The surface this antibody covers on its target, a DUF4286 family protein from an unclassified Dysgonomonas, is mostly helical and rich in charge. A cluster of aspartates leads into a helix bearing hydrophobic side chains and lysines, with another helical stretch alongside.

Target: MFIYNTTFHIDDDILDDGLVFLKKVYIPQALVSGELYEARLSFIHHQHEESGSSFSLQFRTQSVEDLNNWAQTDGFILQQKMVELFGNKMTGFNTLLEEIDFYK

Starting antibody Fv: VH: EVQLQQSGPELEKPGASVKISCMASGYTFTLYFMNWVKQSNGKSLEWIGNIDTDDGSTRYNQKFKDKATLTVDKSSSTAYMQLKSLTSEDSAVYYCARFDVDPESGTFTDYWGQGTSVTVSS VL: DIVMTQSPATLSVTPGDRVSLSCRASQSVGSGLHWYQQKSHESPRLLIKYNKRTGIPSRFSGSGSGSDFTLSINSVEPEDVGVYYCQNSYKGLYTFGSGTKLEIK

A model of the two together, with the target as the first chain:
């Protein structure tokens, strides 16, 4: 089981439009193919004052192959839309996680 | 064609409540936030707040957090704003508006309702 | 709270004039400033978001960043009569300016 995490940073002057983009454009489109599922969007709290806001968006995926197929299709389109709307004011850093164990 | 159709004019007494409706058509209601804007004396514009039409989560301008309550009915594609404890300062035209990013085009577009006049008699 | 100050309050012009409408924020809002037009008896309409036109005539342009912003109309037409509002969206909160009324002499 894999978790595809993206940490988004959104500048203060586009914060609301950036969040709307994540909730209304990115997440719905990312889920269409079924290659990614179970989306979770979280605000990242920081101890120190900094400009902008950071969010974690996580999806589950069955395999690296599914993730790669998604990245070359929906993922590419979503990245292009984000750049067209926000340029460098909204950026993402991707991390692929493999779930080792789940403890209740 | 995208349309936001608001309910008709309201005449109310001080202390009453009013609920304004905004019925959306021509697009997928749950893909967009709904915003509400107050216009006083035909000039002053104030953002009241917005609501995520899918999960009902809201954000309010601090000035209006104890005055306005935003809700939605997904089955009828209708957003509502309730104003409570009306005073003469609440007499205004109220707009619903969709002015967030358009997920289909990936561009910024806006659509506004026709406005609802609220008059609070003394 | 961010206060948006527009000047002038009223601008009387002749068709064909180049005009500039000023909007000043009480603190920096980066590039998070937008312009709306409201004609008499109509709802507001978005003209400029983040200094980008929204499918409106090319005679309109937005400029500025930080705390000082300008809406420019390079050749005013009679149909441009109305009130122009700036709005900031800094940190996801929206504040409108007091408006500039554009009228024809």
């Amino acid at each position: 089981m894999f978790i595809y995490n993206t940490t988004f940073h959104i500048d203060d002057d586009i914060l609301d439009d950036g969040l709307v983009f994540l909730k209304k454009v990115y997440i719905p489109q990312a889920l269409v193919s079924g290659e990614l599922y179970e989306a979770r969007l979280s605000f990242i709290h920081h101890q120190h004052e900094e400009s902008g806001s950071s969010f974690s968006l996580q999806f589950r995926t069955q395999s690296v192959e599914d993730l790669n197929n998604w990245a070359q299709t929906d993922g590419f389109i979503l990245q292009q839309k984000m750049v067209e709307l926000f340029g460098n004011k909204m950026t993402g850093f991707n991390t692929l996680l493999e779930e080792i164990d789940f403890y209740k | 064609e995208v349309q936001l159709q608001q309910s008709g004019p309201e005449l109310e007494k001080p202390g009453a409540s009013v609920k304004i409706s905004c019925m959306a058509s021509g697009y997928t209601f749950t893909l967009y936030f709904m915003n509400w804007v107050k216009q006083s004396n035909g000039k002053s514009l104030e953002w009241i707040g917005n609501i995520d039409t899918d999960d009902g989560s809201t954000r309010y301008n601090q000035k209006f957090k104890d005055k306005a309550t935003l809700t939605v009915d997904k089955s009828s594609s209708t957003a509502y704003m309730q104003l409570k404890s009306l005073t003469s300062e609440d007499s205004a035209v109220y707009y619903c508006a969709r002015f967030d990013v358009d997920p289909e085009s990936g561009t910024f577009t806006d659509y506004w309702g026709q406005g609802t006049s609220v008059t609070v008699s003394s | 709270d961010i206060v948006m100050t527009q000047s002038p309050a009223t601008l009387s012009v002749t068709p064909g004039d180049r005009v500039s409408l000023s909007c000043r924020a009480s603190q920096s809002v980066g590039s998070g400033l937008h312009w709306y037009q409201q004609k008499s008896h109509e709802s507001p309409r978005l003209l400029i978001k983040y200094n980008k036109r929204t499918g409106i005539p090319s005679r309109f342009s937005g400029s500025g960043s930080g705390s000082d912003f300008t809406l420019s109309i390079n050749s005013v037409e009679p149909e441009d009569v109305g009130v122009y509002y700036c709005q900031n969206s800094y940190k996801g909160l929206y504040t409108f300016g007091s408006g500039t009324k554009l009228e024809i002499k």

All structures and changes in binding described here come from computation rather than experiment. Numbering runs sequentially along each chain. Antibody residues are marked heavy or light, and unmarked residues belong to the target.

At the start, heavy D52 and D55 form salt bridges at the target's K23 and K24 patch, while heavy F33 and V101 rest against V20. The light chain covers much of the acidic stretch from D12 to D17. Each mutant is built on the incumbent, the best design so far, and compared with it.

Light Y90H lowers predicted affinity. The CDR-L3 tyrosine lies against D12 and D13, and the smaller, more polar histidine may cover them less well, though the mutant has no reliable pose to confirm this.

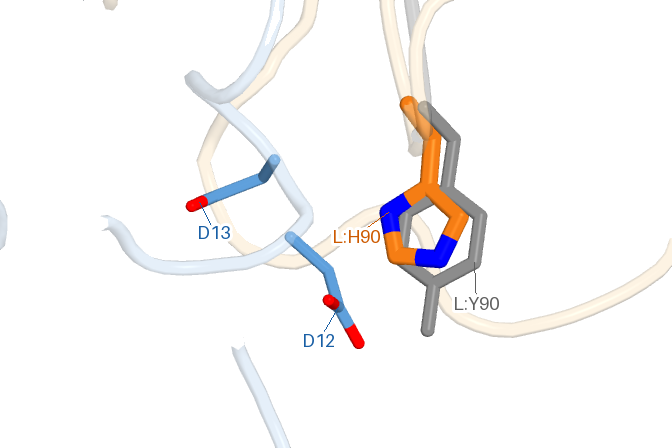
Light Y90H beside D12 and D13, with the old side chain gray, the new one orange and target residues blue. These views use one predicted model apiece and draw its polar contacts as dashes; only those that persist from model to model count as bonds in the text.

With heavy T30K/D52I, predicted affinity is lower, and the complex cannot be modelled confidently. Isoleucine cannot make heavy D52's salt bridges to K23 and K24, while a positive charge arrives at heavy 30, whose backbone hydrogen-bonds to K24 in the incumbent. Either substitution could be unwelcome beside these lysines.

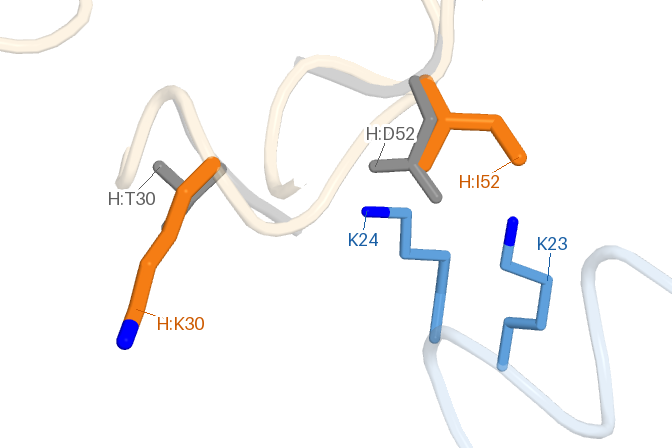
Heavy T30K/D52I laid onto the incumbent's pose, with K23 and K24.

Light V29F leaves predicted affinity about the same. Valine and phenylalanine alike only graze D13 from CDR-L1. Light G32 gains a backbone hydrogen bond to D13, heavy F108 loses its packing against D17, and the incumbent stays.

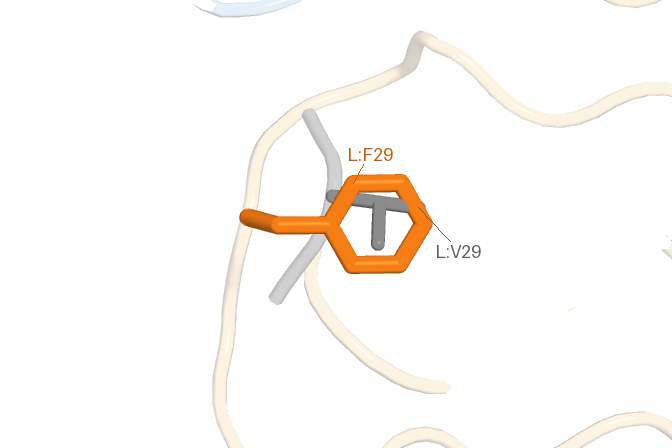
A close view of light V29F, with no target residue near enough to draw.

Predicted affinity falls with light G32I/G92E. The glycines sit at the edge of contact, light 32 near D13 and light 92 near D12, L15 and D16. Side chains might crowd these loops, or glutamate might repel the aspartates, but the mutant's placement is too uncertain to tell.

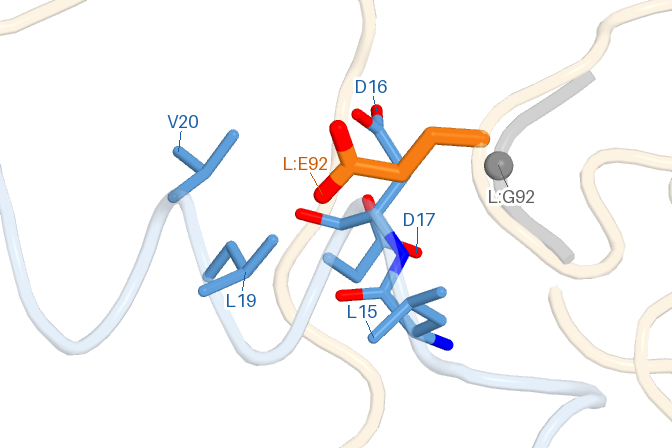
Light G92E overlaid on the incumbent's pose, near L15, D16, D17, L19 and V20.

Light S89N makes no appreciable difference to predicted affinity and is not kept. Serine brushes D12 and D13. Asparagine also approaches D16 and D17, but forms no firm interaction.

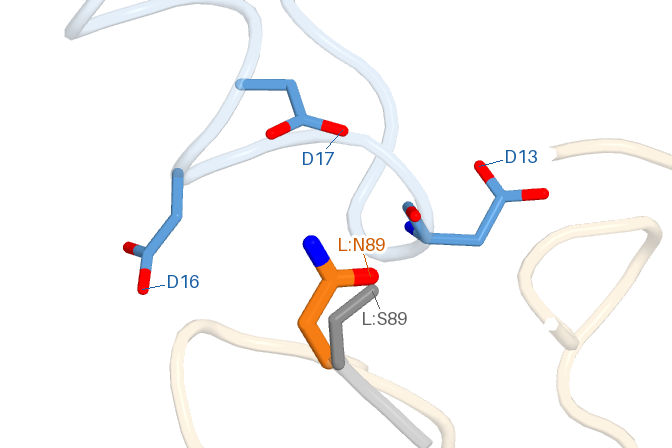
Light S89N with D13, D16 and D17.

Light Y50R/G92H has lower predicted affinity and no dependable pose. In CDR-L2, light Y50 lies against I14 and D17 and hydrogen-bonds to D17. Arginine complements the aspartate's charge but may be a poor stand-in for that ring. The histidine could also be at fault, since it adds bulk where there was a glycine.

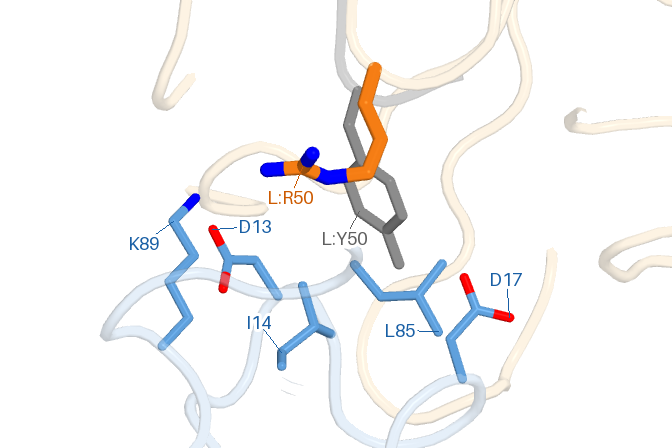
Light Y50R placed on the incumbent's pose, among D13, I14, D17, L85 and K89.

Heavy G106N gives much higher predicted affinity. The CDR-H3 glycine hardly reaches L85, whereas asparagine nestles against K81 and L85 and hydrogen-bonds to E84 and the backbone of K81. A neutral amide can both donate and accept hydrogen bonds, which probably suits a helix carrying opposite charges close together. This mutant becomes the incumbent.

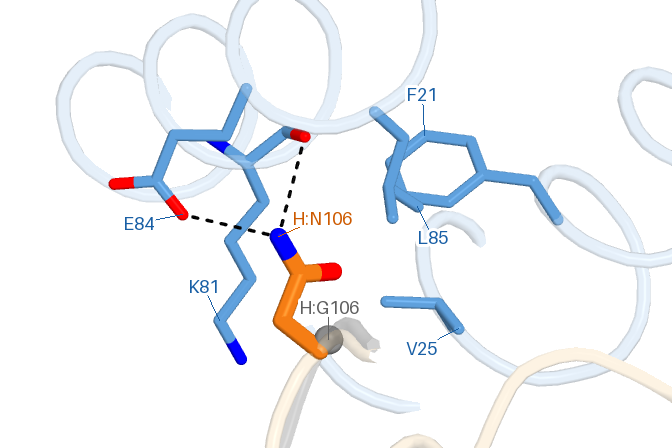
Heavy G106N with F21, V25, K81, E84 and L85.

For heavy L31S/F33N, predicted affinity is lower. Heavy L31 only skims K24, but the heavy F33 ring covers V20, K23 and K24, and neither replacement stays in contact with the target. Heavy D52's salt bridges and heavy T30's hydrogen bond also disappear, despite new contacts elsewhere. Losing the ring may unsettle the whole lysine patch, although the substitutions are not tested separately.

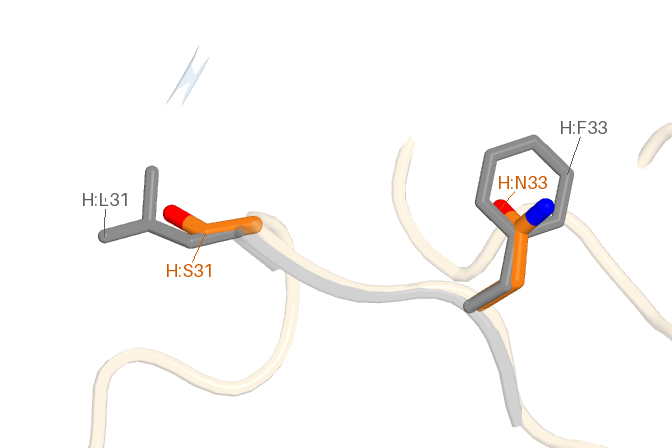
Heavy L31S/F33N, with the earlier antibody laid onto the new pose.

Heavy L31D/N106G sends predicted affinity much lower. Aspartate at heavy 31 is as marginal to K24 as leucine, while glycine at heavy 106 gives up the hydrogen bonds and packing around K81, E84 and L85. Given the effect of heavy G106N alone, its reversal is the likely cause.

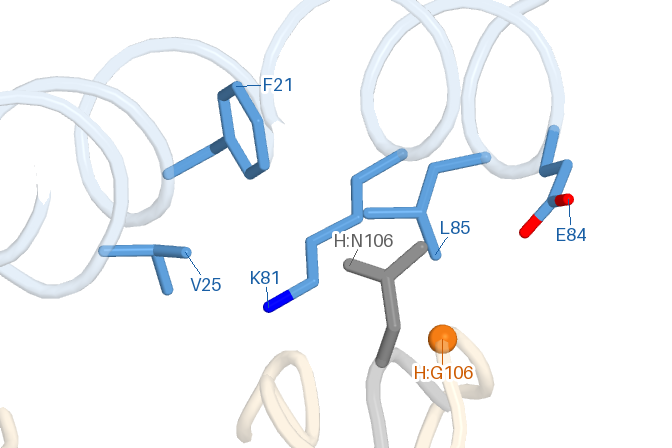
Heavy N106G with F21, V25, K81, E84 and L85.

Heavy D52T, on its own, lowers predicted affinity sharply. No trustworthy pose emerges, but neutral threonine cannot form salt bridges with K23 and K24. The result suggests that this CDR-H2 carboxylate is an anchor of the interface.

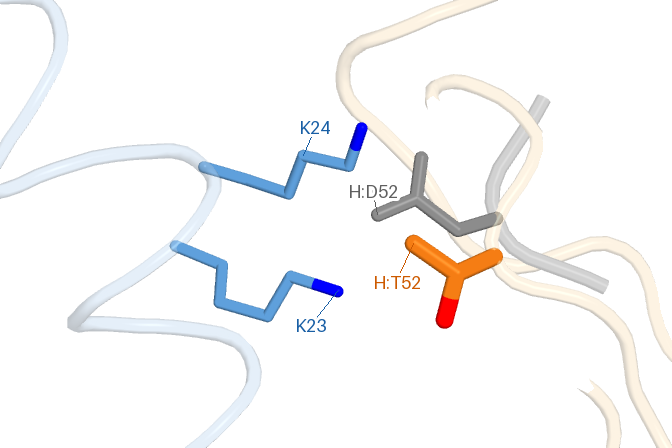
Heavy D52T superimposed on the incumbent's pose, beside K23 and K24.

Heavy V101A/light Y50L comes out lower in predicted affinity. In this incumbent the valine touches V25 and L85. Alanine keeps L85 but trades V25 for packing and a backbone hydrogen bond at D17. Leucine retains I14 and meets K89, yet loses the tyrosine's hold on D17. Other contacts shift too, including loss of heavy D55's salt bridge to K23, so the cost is hard to assign.

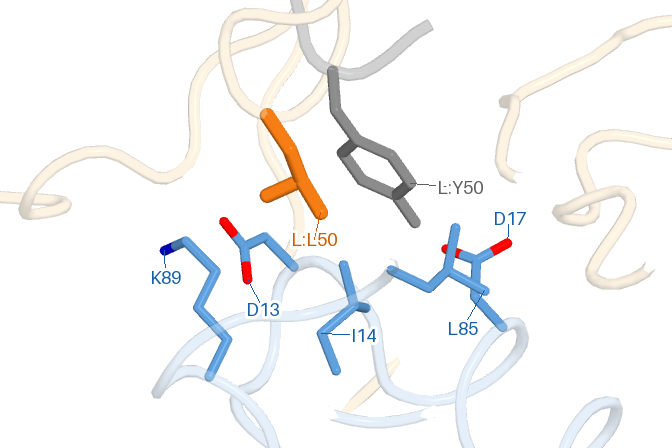
Light Y50L with D13, I14, D17, L85 and K89.

Predicted affinity is much lower for heavy L31W/N106E. Tryptophan, for all its size, scarcely meets K24. Glutamate forms a salt bridge with K81 but lacks asparagine's hydrogen bonds and its contact with L85. That looks like a poor exchange, perhaps worsened by the nearby negative charge of E84, though the tryptophan may contribute.

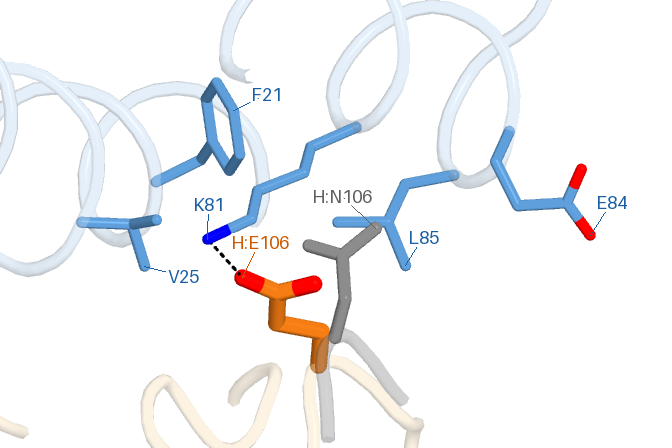
Heavy N106E with F21, V25, K81, E84 and L85.

Heavy D52E/light K52I brings a large drop in predicted affinity. Glutamate keeps the salt bridge to K24 but not to K23, and heavy D55 loses K23 too. Light K52 has only a glancing contact with E84 and L85, which isoleucine does not maintain. Side-chain length may therefore matter as well as charge at heavy 52, although the light substitution could share the blame.

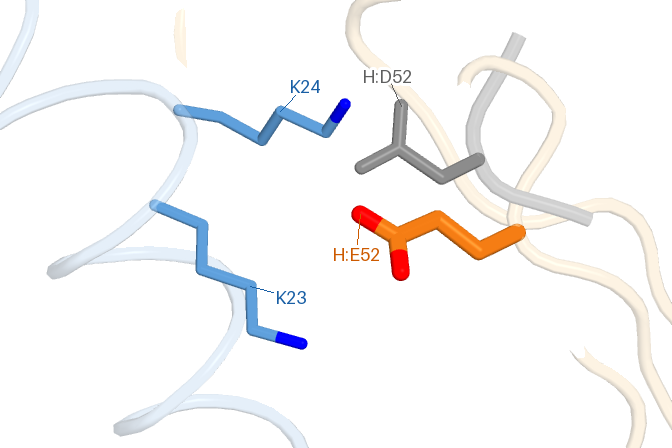
Heavy D52E beside K23 and K24.

Light Y50F lowers predicted affinity. Phenylalanine still leans on I14, but both the hydrogen bond and the packing with D17 are gone. Only a hydroxyl has been removed, so it appears to be what secures the ring to that aspartate.

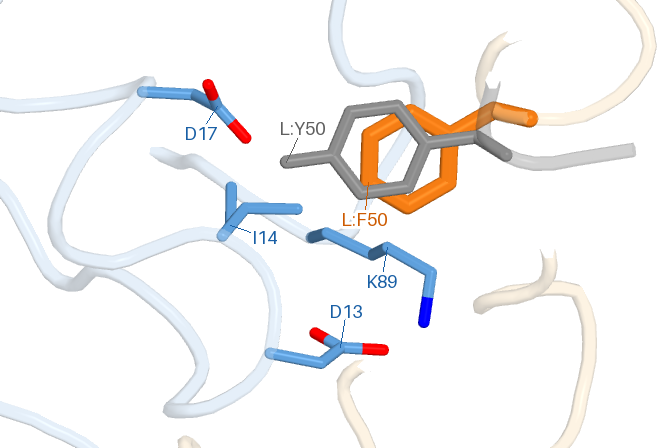
Light Y50F with D13, I14, D17 and K89.

With heavy N106D/light Y94R, predicted affinity is lower. Aspartate, like glutamate, pairs with K81 at the expense of the amide's hydrogen bonds and the L85 contact. In CDR-L3, arginine replaces tyrosine's hydrogen bond and packing at D16 with a salt bridge. Taken together, the new charge pairs do not seem to repay what is lost.

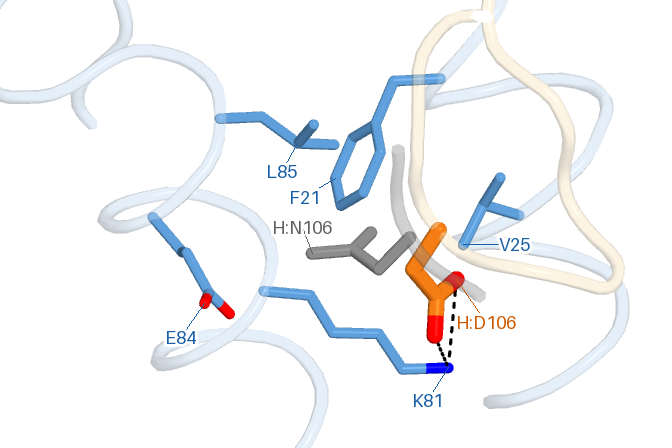
Heavy N106D with F21, V25, K81, E84 and L85.

With heavy F33Y/light Y94R, predicted affinity is higher, and both substitutions are kept. Tyrosine preserves an aromatic ring against V20 and K24, though it no longer lies against K23. Arginine both presses against D16 and forms a salt bridge with it, and light Y90 gains a hydrogen bond to D12. Neither substitution is tested alone, so the gain belongs to the pair. It does suggest that heavy N106D is the liability in the preceding mutant.

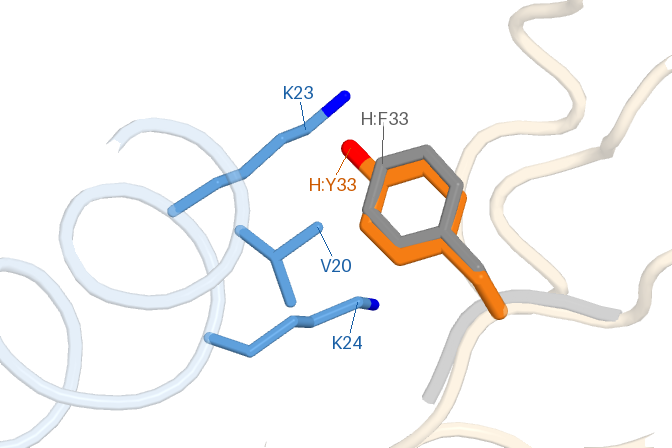
Heavy F33Y with V20, K23 and K24.

The best design overall is heavy F33Y/heavy G106N/light Y94R. Its predicted affinity is much higher than the starting antibody's, and its interface is modelled with confidence.

Final antibody Fv: VH: EVQLQQSGPELEKPGASVKISCMASGYTFTLYYMNWVKQSNGKSLEWIGNIDTDDGSTRYNQKFKDKATLTVDKSSSTAYMQLKSLTSEDSAVYYCARFDVDPESNTFTDYWGQGTSVTVSS VL: DIVMTQSPATLSVTPGDRVSLSCRASQSVGSGLHWYQQKSHESPRLLIKYNKRTGIPSRFSGSGSGSDFTLSINSVEPEDVGVYYCQNSYKGLRTFGSGTKLEIK

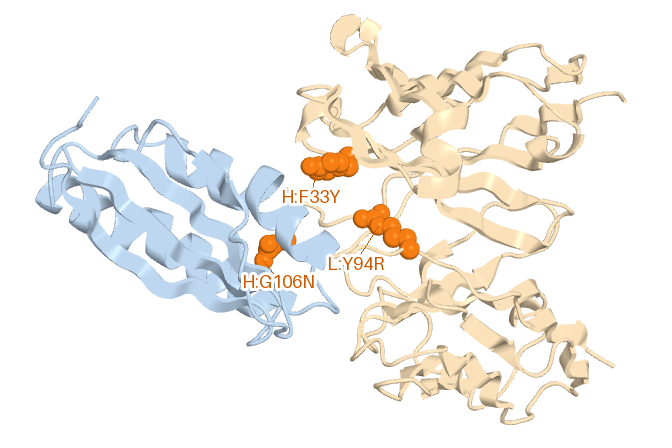
The whole final complex, with the target pale blue, the antibody pale orange and side chains that differ from the start as orange spheres.

So what does this target want? At K81, E84 and L85, the predictions favor a neutral side chain that both packs and hydrogen-bonds: asparagine at heavy 106. At K23 and K24 they favor the short, acidic aspartate at heavy 52, with an aromatic ring at heavy 33 covering V20. Along the acidic stretch they favor tyrosines at light 50 and light 90, and arginine at light 94 facing D16, at least when paired with heavy Y33.

The predictions argue against neutralizing heavy D52 or removing the hydroxyl of light Y50. Less directly, since the evidence comes from paired substitutions, they discourage acids at heavy 106, a longer acid at heavy 52, smaller residues at heavy 33 and 101, and bulk at light G32 and G92. On this surface, a new salt bridge is no guarantee of higher predicted affinity if it costs existing hydrogen bonds and packing.